The target was the head decoration protein of Sphingobium yanoikuyae, or possibly a single domain of it. Its binding site combined a short helix near the N-terminus with several strands and adjoining loops. The binder was a nanobody of 112 residues, numbered here sequentially along the chain and not by an antibody convention.

Target sequence: MNDLAPLMTDTIGAWVKPYKRTATGMPIKGDVITYSAHITYAPDMRRSQVPGASSTVLTAPAATVWLVDHPGIVAVGDIFTLPDGSDLKAARTERRSNGINTITKVFLS

Starting nanobody: EVQLVESGGGLVQAGGSLRLSCVASGITLENSLLAWYRQPPGNERDWVATIHETEKNYADSVKGRFTVSRDNAKNTLYLQMNSLEPEDTATYYCWDLDEVIWGQGTLVTVSS

Backbone model:
């Protein structure tokens, strides 16, 4: 039924809300639900450049995610685990429907 | 007012080439996930290719023969089809996933 399924060749892990948090308010990873998705990485910056100099500052690339008929609402700040194991937050989301399919686009940072 | 219009279809002999175009109006294609689909006569719609920024993907049946590309200045998506086979006969549609829209299609007929 979903003509868009062949485009969803990746998987992404959505952290289940509500998040448990540390005493300082930092989210703790709990349960994760995986979804089929299409993922592209906007910057091609990798952290293989300078091992000792600021490599920890260049940890993860920004990514764009498309979800087809996603069952929930993605909010700014929602946390996702990408296939490479990095955890990124939704910085912006867009949602659009044609009455048959709904596309959720998530900009992770 | 948002519209995708495919063109460039026609009759071509096996082994030939065609380039399909998909011109967008009312939206900008540059940042969208774009796709080409095709529907052979009497059959279900098949995925052909995707492009987002510079990342391109193809169905196995067209790899090495078809190339998807985008000209942002012309707001146009292209499908270059080489080494055409009769099995490529179909109506070809362009899709913009971000806007959840598609065009009316353009017919490609490949004769043996």
């Amino acid at each position: 039924m979903n003509d868009l399924a062949p485009l969803m060749t990746d998987t992404i892990g959505a952290w289940v809300k509500p998040y448990k948090r540390t005493a300082t308010g930092m989210p703790i990873k709990g349960d994760v639900i995986t979804y089929s998705a299409h993922i592209t990485y906007a910057p091609d910056m990798r952290r293989s450049q300078v091992p000792g100099a600021s490599s920890t500052v260049l940890t993860a690339p920004a990514a764009t995610v498309w979800l087809v008929d996603h069952p929930g609402i993605v909010a700014v700040g929602d946390i996702f685990t990408l296939p490479d194991g990095s955890d990124l937050k939704a910085a912006r989301t867009e949602r659009r429907s044609n009455g048959i399919n709904t596309i959720t686009k998530v900009f992770l940072s | 007012e948002v519209q995708l219009v495919e063109s460039g279809g026609g009759l071509v002999q096996a082994g030939g080439s065609l380039r399909l175009s998909c011109v967008a109006s009312g939206i900008t294609l540059e940042n969208s996930l774009l796709a080409w689909y095709r529907q052979p006569p009497g059959n279900e719609r098949d995925w052909v290719a995707t492009i987002h920024e510079t990342e391109k993907n193809y169905a196995d049946s067209v790899k090495g023969r078809f190339t998807v590309s985008r000209d942002n200045a012309k707001n146009t998506l292209y499908l270059q089809m080489n080494s055409l086979e009769p099995e490529d006969t179909a109506t070809y549609y362009c899709w913009d996933l971000d806007e959840v829209i598609w065009g009316q299609g353009t017919l490609v007929t490949v004769s043996s």

All structures and binding outcomes described here were computed, and none was measured. Each design added a mutation to the best nanobody so far, called the incumbent, and was compared with it.

## Design 1: L33I

In the starting nanobody, CDR1 residue L33 lay against target H38 and W66. With L33I, the design was expected to be a much weaker binder, and the mutation was dropped. No reliable binding arrangement emerged. Isoleucine is as hydrophobic as leucine but branches closer to the backbone, so shape probably mattered beside these rings.

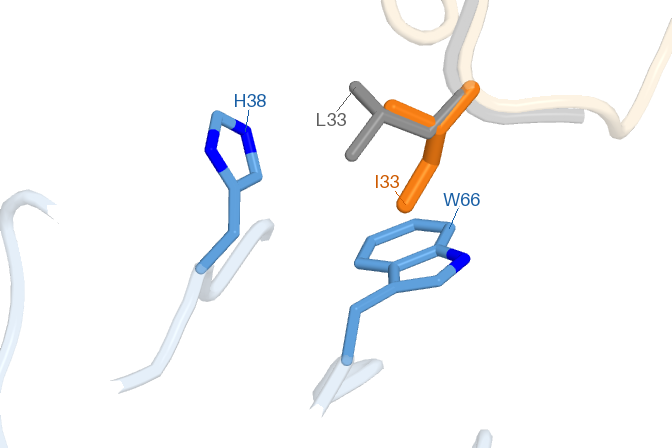
L33I, overlaid on the earlier pose, is shown with target H38 and W66 (old side chain gray, new side chain orange, target residues blue). The close-ups each come from a single predicted structure, whose polar contacts are dashed; the text follows the consensus of the predictions, so the two can differ.

## Design 2: E99S

E99S replaced a CDR3 glutamate that rested against target R96 and formed a salt bridge with it. A weaker binder was expected, so the incumbent stayed. The model could not place the variant with confidence; serine may have been too short to lie along the arginine.

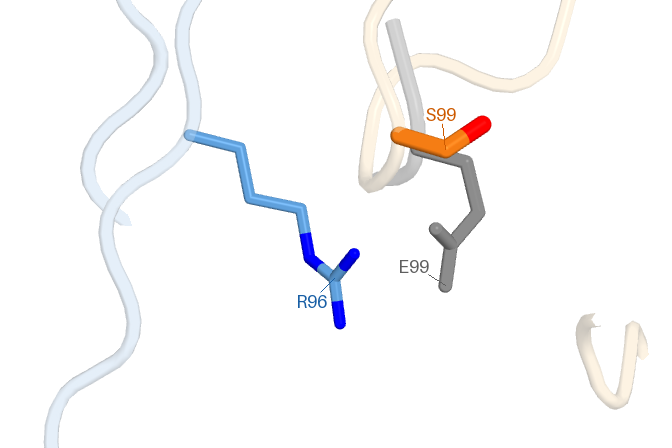
E99S is shown with target R96.

## Design 3: D98E

CDR3 residue D98 touched target W66 and K105, hydrogen-bonding to the former and forming a salt bridge with the latter, despite the nearby negative charge of target E94. D98E was expected to give a far weaker binder and was discarded. Its position on the target was uncertain. The extra methylene may have carried the carboxylate past the point where it could serve both partners.

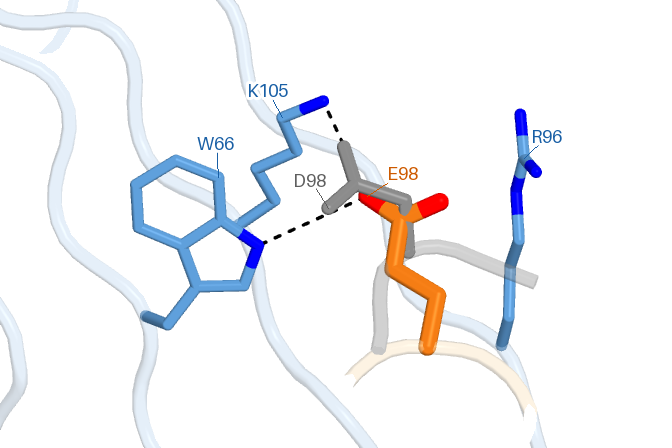
D98E is shown with target W66, R96 and K105.

## Design 4: E99Q

E99Q exchanged the glutamate paired with target R96 for its neutral amide counterpart. This design was expected to be a stronger binder and became the incumbent. Q99 still lay along R96, with a hydrogen bond in place of the salt bridge. Taken with the serine result, this suggested that reach and polar contact mattered more than charge. Among other adjustments, binder T50 moved its contact from target L7 to H38.

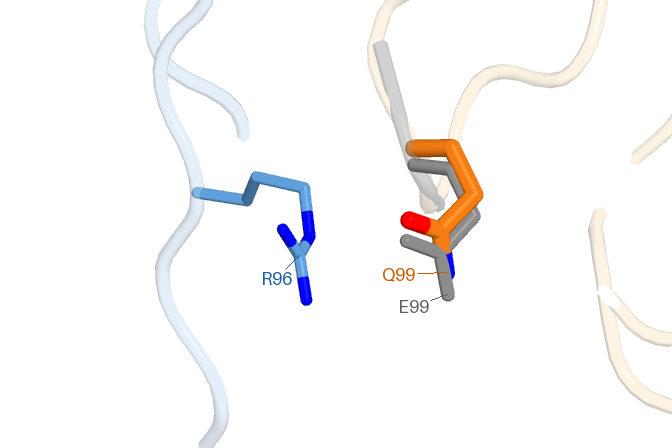
E99Q is shown with target R96.

## Design 5: D98E

D98E was tried again, now alongside Q99, with the aspartate still bonded to target W66 and K105. The expectation was again a much weaker binder, and the incumbent was retained. No dependable complex was modelled, so neutralizing the neighboring position had apparently not made the longer acid acceptable.

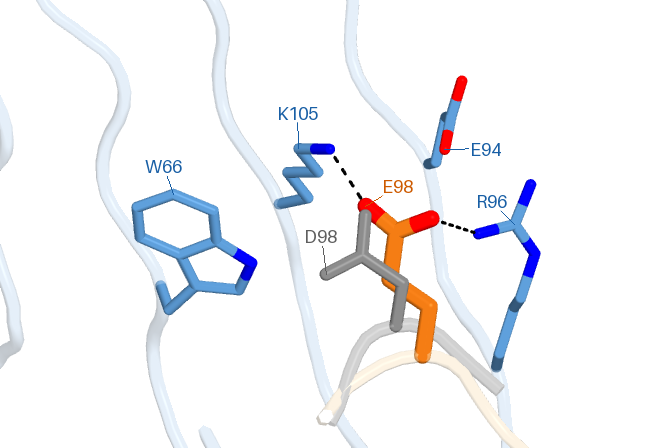
D98E is shown with target W66, E94, R96 and K105.

## Design 6: L33M

L33M put methionine in place of the leucine touching target H38 and W66. The variant, expected to be a far weaker binder, was set aside. Its binding mode was unresolved. A flexible, unbranched chain perhaps could not reproduce the compact fit of leucine.

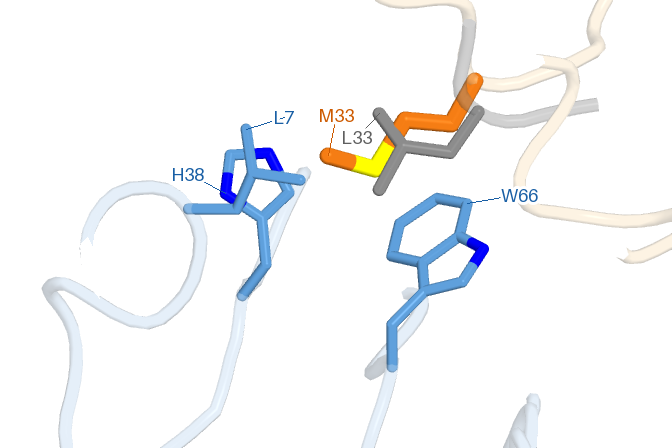
L33M is shown with target L7, H38 and W66.

## Design 7: E55W

In CDR2, E55 rested on target T40. E55W yielded a design expected to be a weaker binder, and it was not kept. The tryptophan nevertheless touched both T40 and Y41 of the target and hydrogen-bonded to the Y41 backbone. These added contacts did not explain the decline.

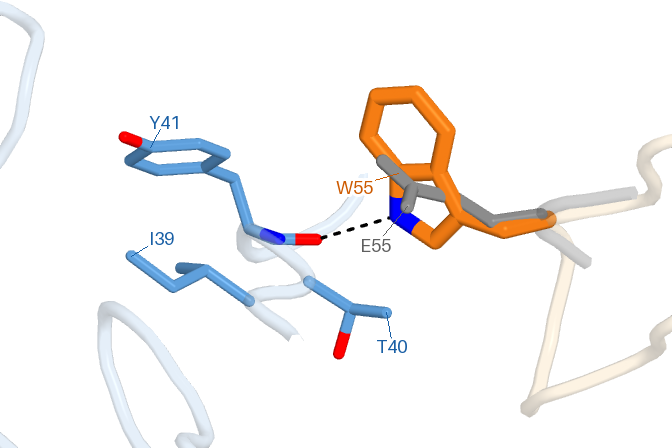
E55W is shown with target I39, T40 and Y41.

## Design 8: D98P

D98P introduced proline where the aspartate bridged target W66 and K105. A much weaker binder was expected, leaving the incumbent in place. The variant had no trustworthy placement. Proline can supply neither of the side-chain bonds, and its ring may also have distorted CDR3.

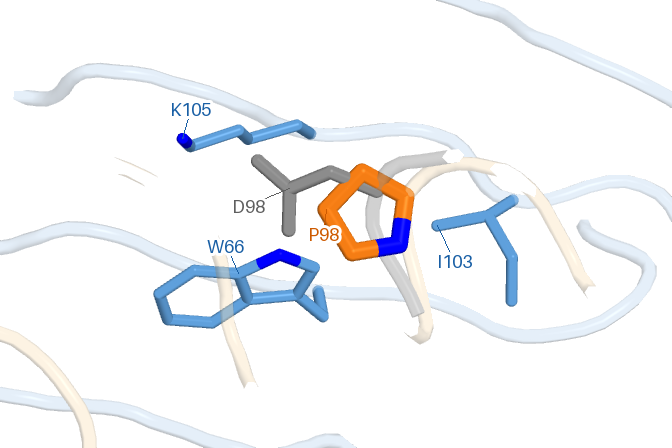
D98P, overlaid on the earlier pose, is shown with target W66, I103 and K105.

## Design 9: D98N

D98N kept the size of the aspartate that bonded to target W66 and K105 but removed its charge. It too was expected to be a far weaker binder and was dropped. No convincing complex emerged. Any relief from repulsion by target E94 was probably outweighed by loss of the lysine pairing, so both length and charge appeared important.

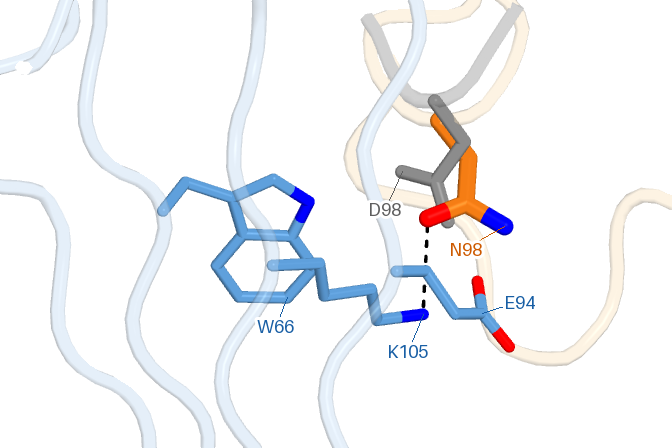
D98N is shown with target W66, E94 and K105.

## Design 10: L97V

L97V shortened a CDR3 leucine that, in the incumbent, touched target L7. The result was expected to be a stronger binder, and V97 was carried forward with Q99. The valine contacted target L4 and I103, while target D3 gained contacts with binder Y37 and W95 and a salt bridge with binder R45. The smaller hydrophobic side chain may have let the target's N-terminal segment settle closer.

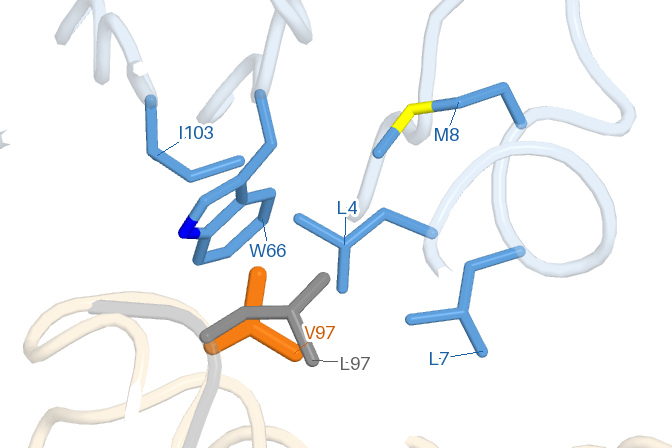
L97V is shown with target L4, L7, M8, W66 and I103.

## Design 11: L33F

L33F offered an aromatic ring at the position where leucine met target H38 and W66. The design was expected to be a much weaker binder and went no further. F33 touched the same residues, and some contacts formed elsewhere, but the hydrogen bond from the binder's N31 backbone to target K105 disappeared, as did the salt bridge to target D3. The bulkier ring probably disturbed the surrounding fit.

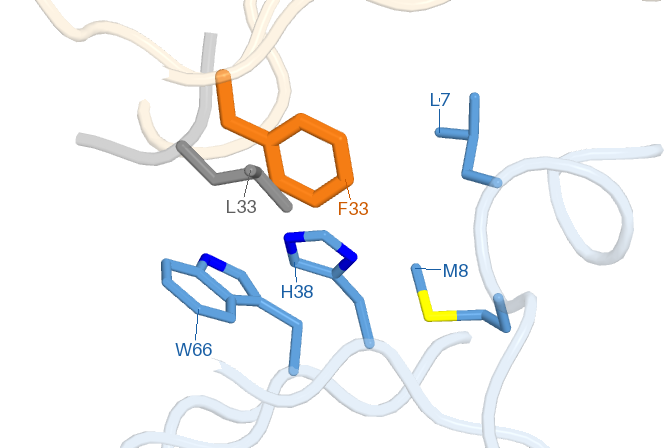
L33F is shown with target L7, M8, H38 and W66.

## Design 12: S32D

S32D altered a CDR1 serine that had no consistent contact with the target. The variant was expected to be a binder of about equal strength, so serine was retained. D32 only grazed target K105, probably too slightly to benefit from the opposite charge.

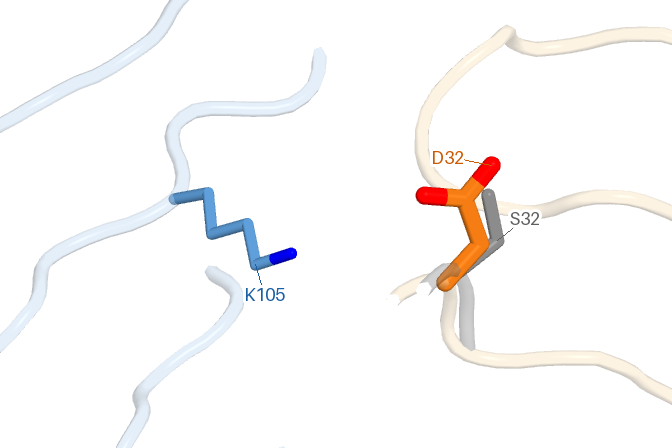
S32D is shown with target K105.

## Design 13: W95L

At the base of CDR3, W95 lay against target D3 and L4. W95L produced what was expected to be a stronger binder, and it joined V97 and Q99 in the incumbent. L95 merely brushed target L4 and L7, while binder V97 traded its contact with L4 for one with L7. Any benefit probably came from making room for the target helix, since the leucine itself touched so little.

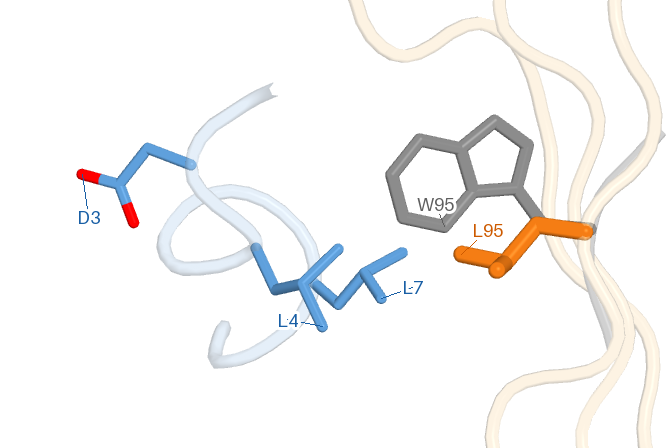
W95L is shown with target D3, L4 and L7.

## Design 14: D98Q

D98Q substituted a longer, neutral side chain for the aspartate linking target W66 and K105. The expected outcome was a far weaker binder, and D98 stayed. Glutamine still touched and hydrogen-bonded to K105, but the salt bridge and the bond to W66 were gone. As with the other substitutions here, a short carboxylate seemed necessary to engage both.

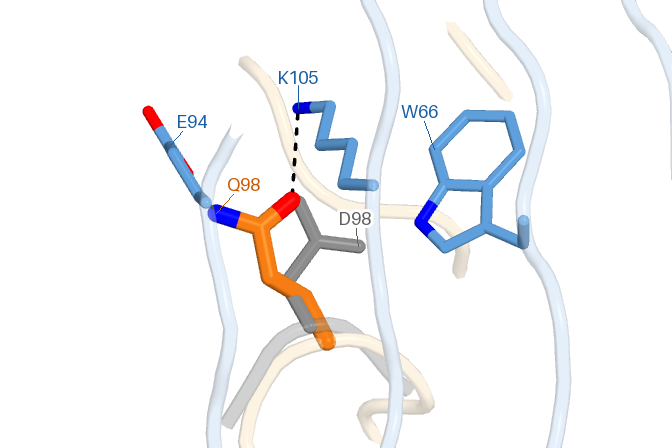
D98Q is shown with target W66, E94 and K105.

## Design 15: L33K

L33K placed a positive charge where leucine contacted target H38 and W66. This variant was expected to be a much weaker binder and was discarded. Lysine reached both rings, but binder N31 lost its backbone hydrogen bond to target K105, and binder Y37 and T50 lost contact with target L7 and H38, respectively. The charge may have added a penalty, although the neutral substitutions pointed to shape as the common problem.

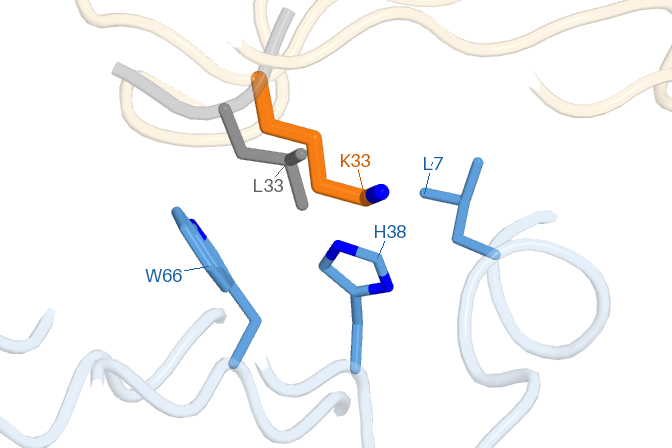
L33K is shown with target L7, H38 and W66.

## Design 16: H52Y

CDR2 residue H52 touched target T40 and W66 and hydrogen-bonded to T40. With H52Y, neither a stronger nor a weaker binder was expected, and histidine was kept. Tyrosine touched the same residues without the hydrogen bond. Binder E55 formed its own bond to T40, which may have compensated.

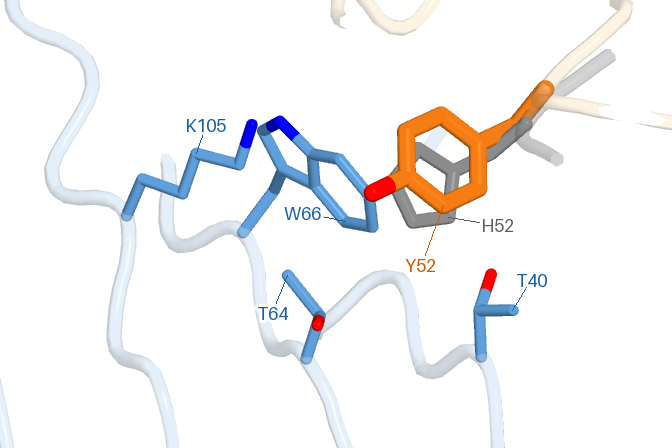
H52Y is shown with target T40, T64, W66 and K105.

## Design 17: V100E

V100E changed a CDR3 valine that nestled against target R96, N98 and I103, with a backbone hydrogen bond to N98. The design was expected to be a far weaker binder and was dropped. The nanobody shifted on the target, E100 found no lasting partner, and binder V97, Q99 and W102 lost contacts. A carboxylate was probably ill suited to the nonpolar surface that valine had covered, even with an arginine nearby.

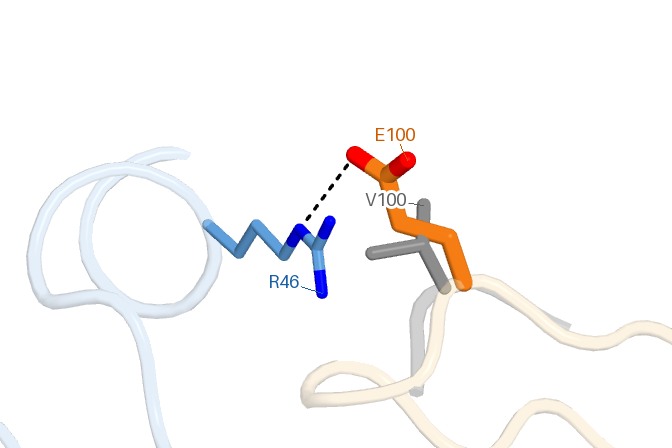
V100E is shown with target R46, with the old binder overlaid on the new pose.

## Design 18: H52T

H52T put a small polar residue in place of the histidine that bonded to target T40 and touched W66. A comparable binder was expected, so the incumbent stood. Threonine contacted both target residues without the hydrogen bond. Together with the tyrosine result, this suggested that the bond was dispensable and that the position accepted a range of sizes.

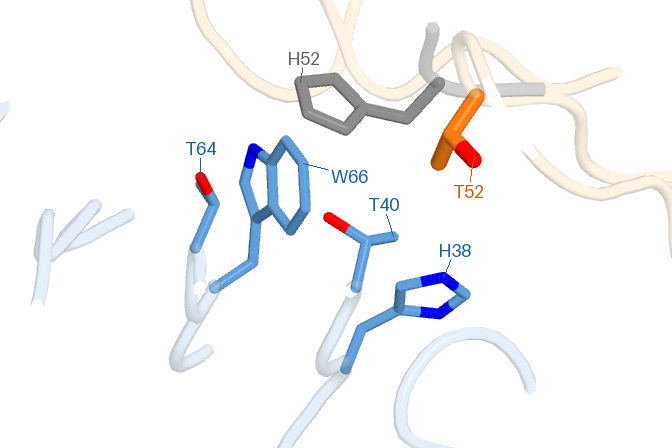
H52T is shown with target H38, T40, T64 and W66.

## Design 19: L95I

L95I swapped the leucine lightly touching target L4 and L7 for its isomer. The design was expected to be about as strong a binder as the incumbent and was not adopted. I95 just reached L4. Branching probably mattered little at so loose a contact, provided the side chain was less bulky than tryptophan.

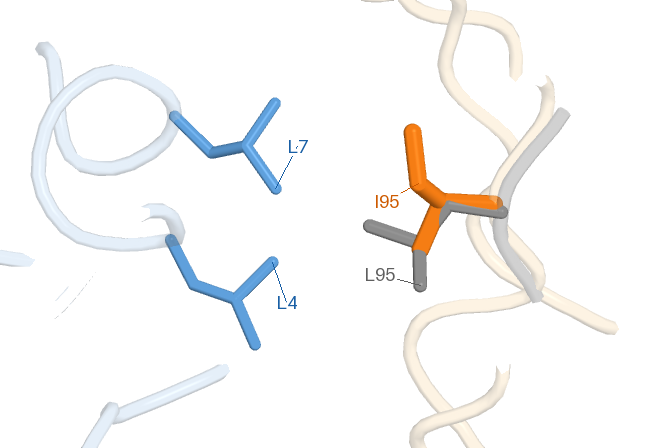
L95I is shown with target L4 and L7.

## Final design and target preferences

The best design overall was W95L+L97V+E99Q. It had a confidently modelled interface and was expected to be a much stronger binder than the starting nanobody.

Final nanobody: EVQLVESGGGLVQAGGSLRLSCVASGITLENSLLAWYRQPPGNERDWVATIHETEKNYADSVKGRFTVSRDNAKNTLYLQMNSLEPEDTATYYCLDVDQVIWGQGTLVTVSS

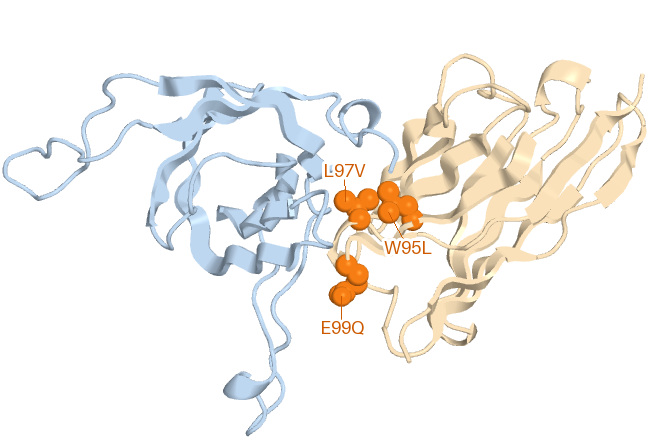
The whole final complex is shown with the target in pale blue, the binder in pale orange and the side chains that differ from the start as orange spheres.

The predictions favored an interface centered on binder L33, D98 and V100. Position 33 called for leucine against target H38 and W66, with other hydrophobic shapes and lysine to be avoided. Position 98 called for a short acid linking target W66 and K105, and tolerated neither extra length nor loss of charge. At position 100, nonpolar valine suited target R96, N98 and I103 far better than glutamate, the only alternative tried.

Around this core, the predictions favored modest aliphatic side chains facing the target's N-terminal helix: valine at binder position 97 and leucine or isoleucine at 95. Binder Y37, W47 and W102 also covered this segment but were not varied. Beside target R96, glutamine at position 99 was preferred to glutamate, and both to serine. Positions 32 and 52 accepted the substitutions tried without benefit, and tryptophan at 55 was best avoided. Overall, the predictions favored close fit over added bulk or added charge.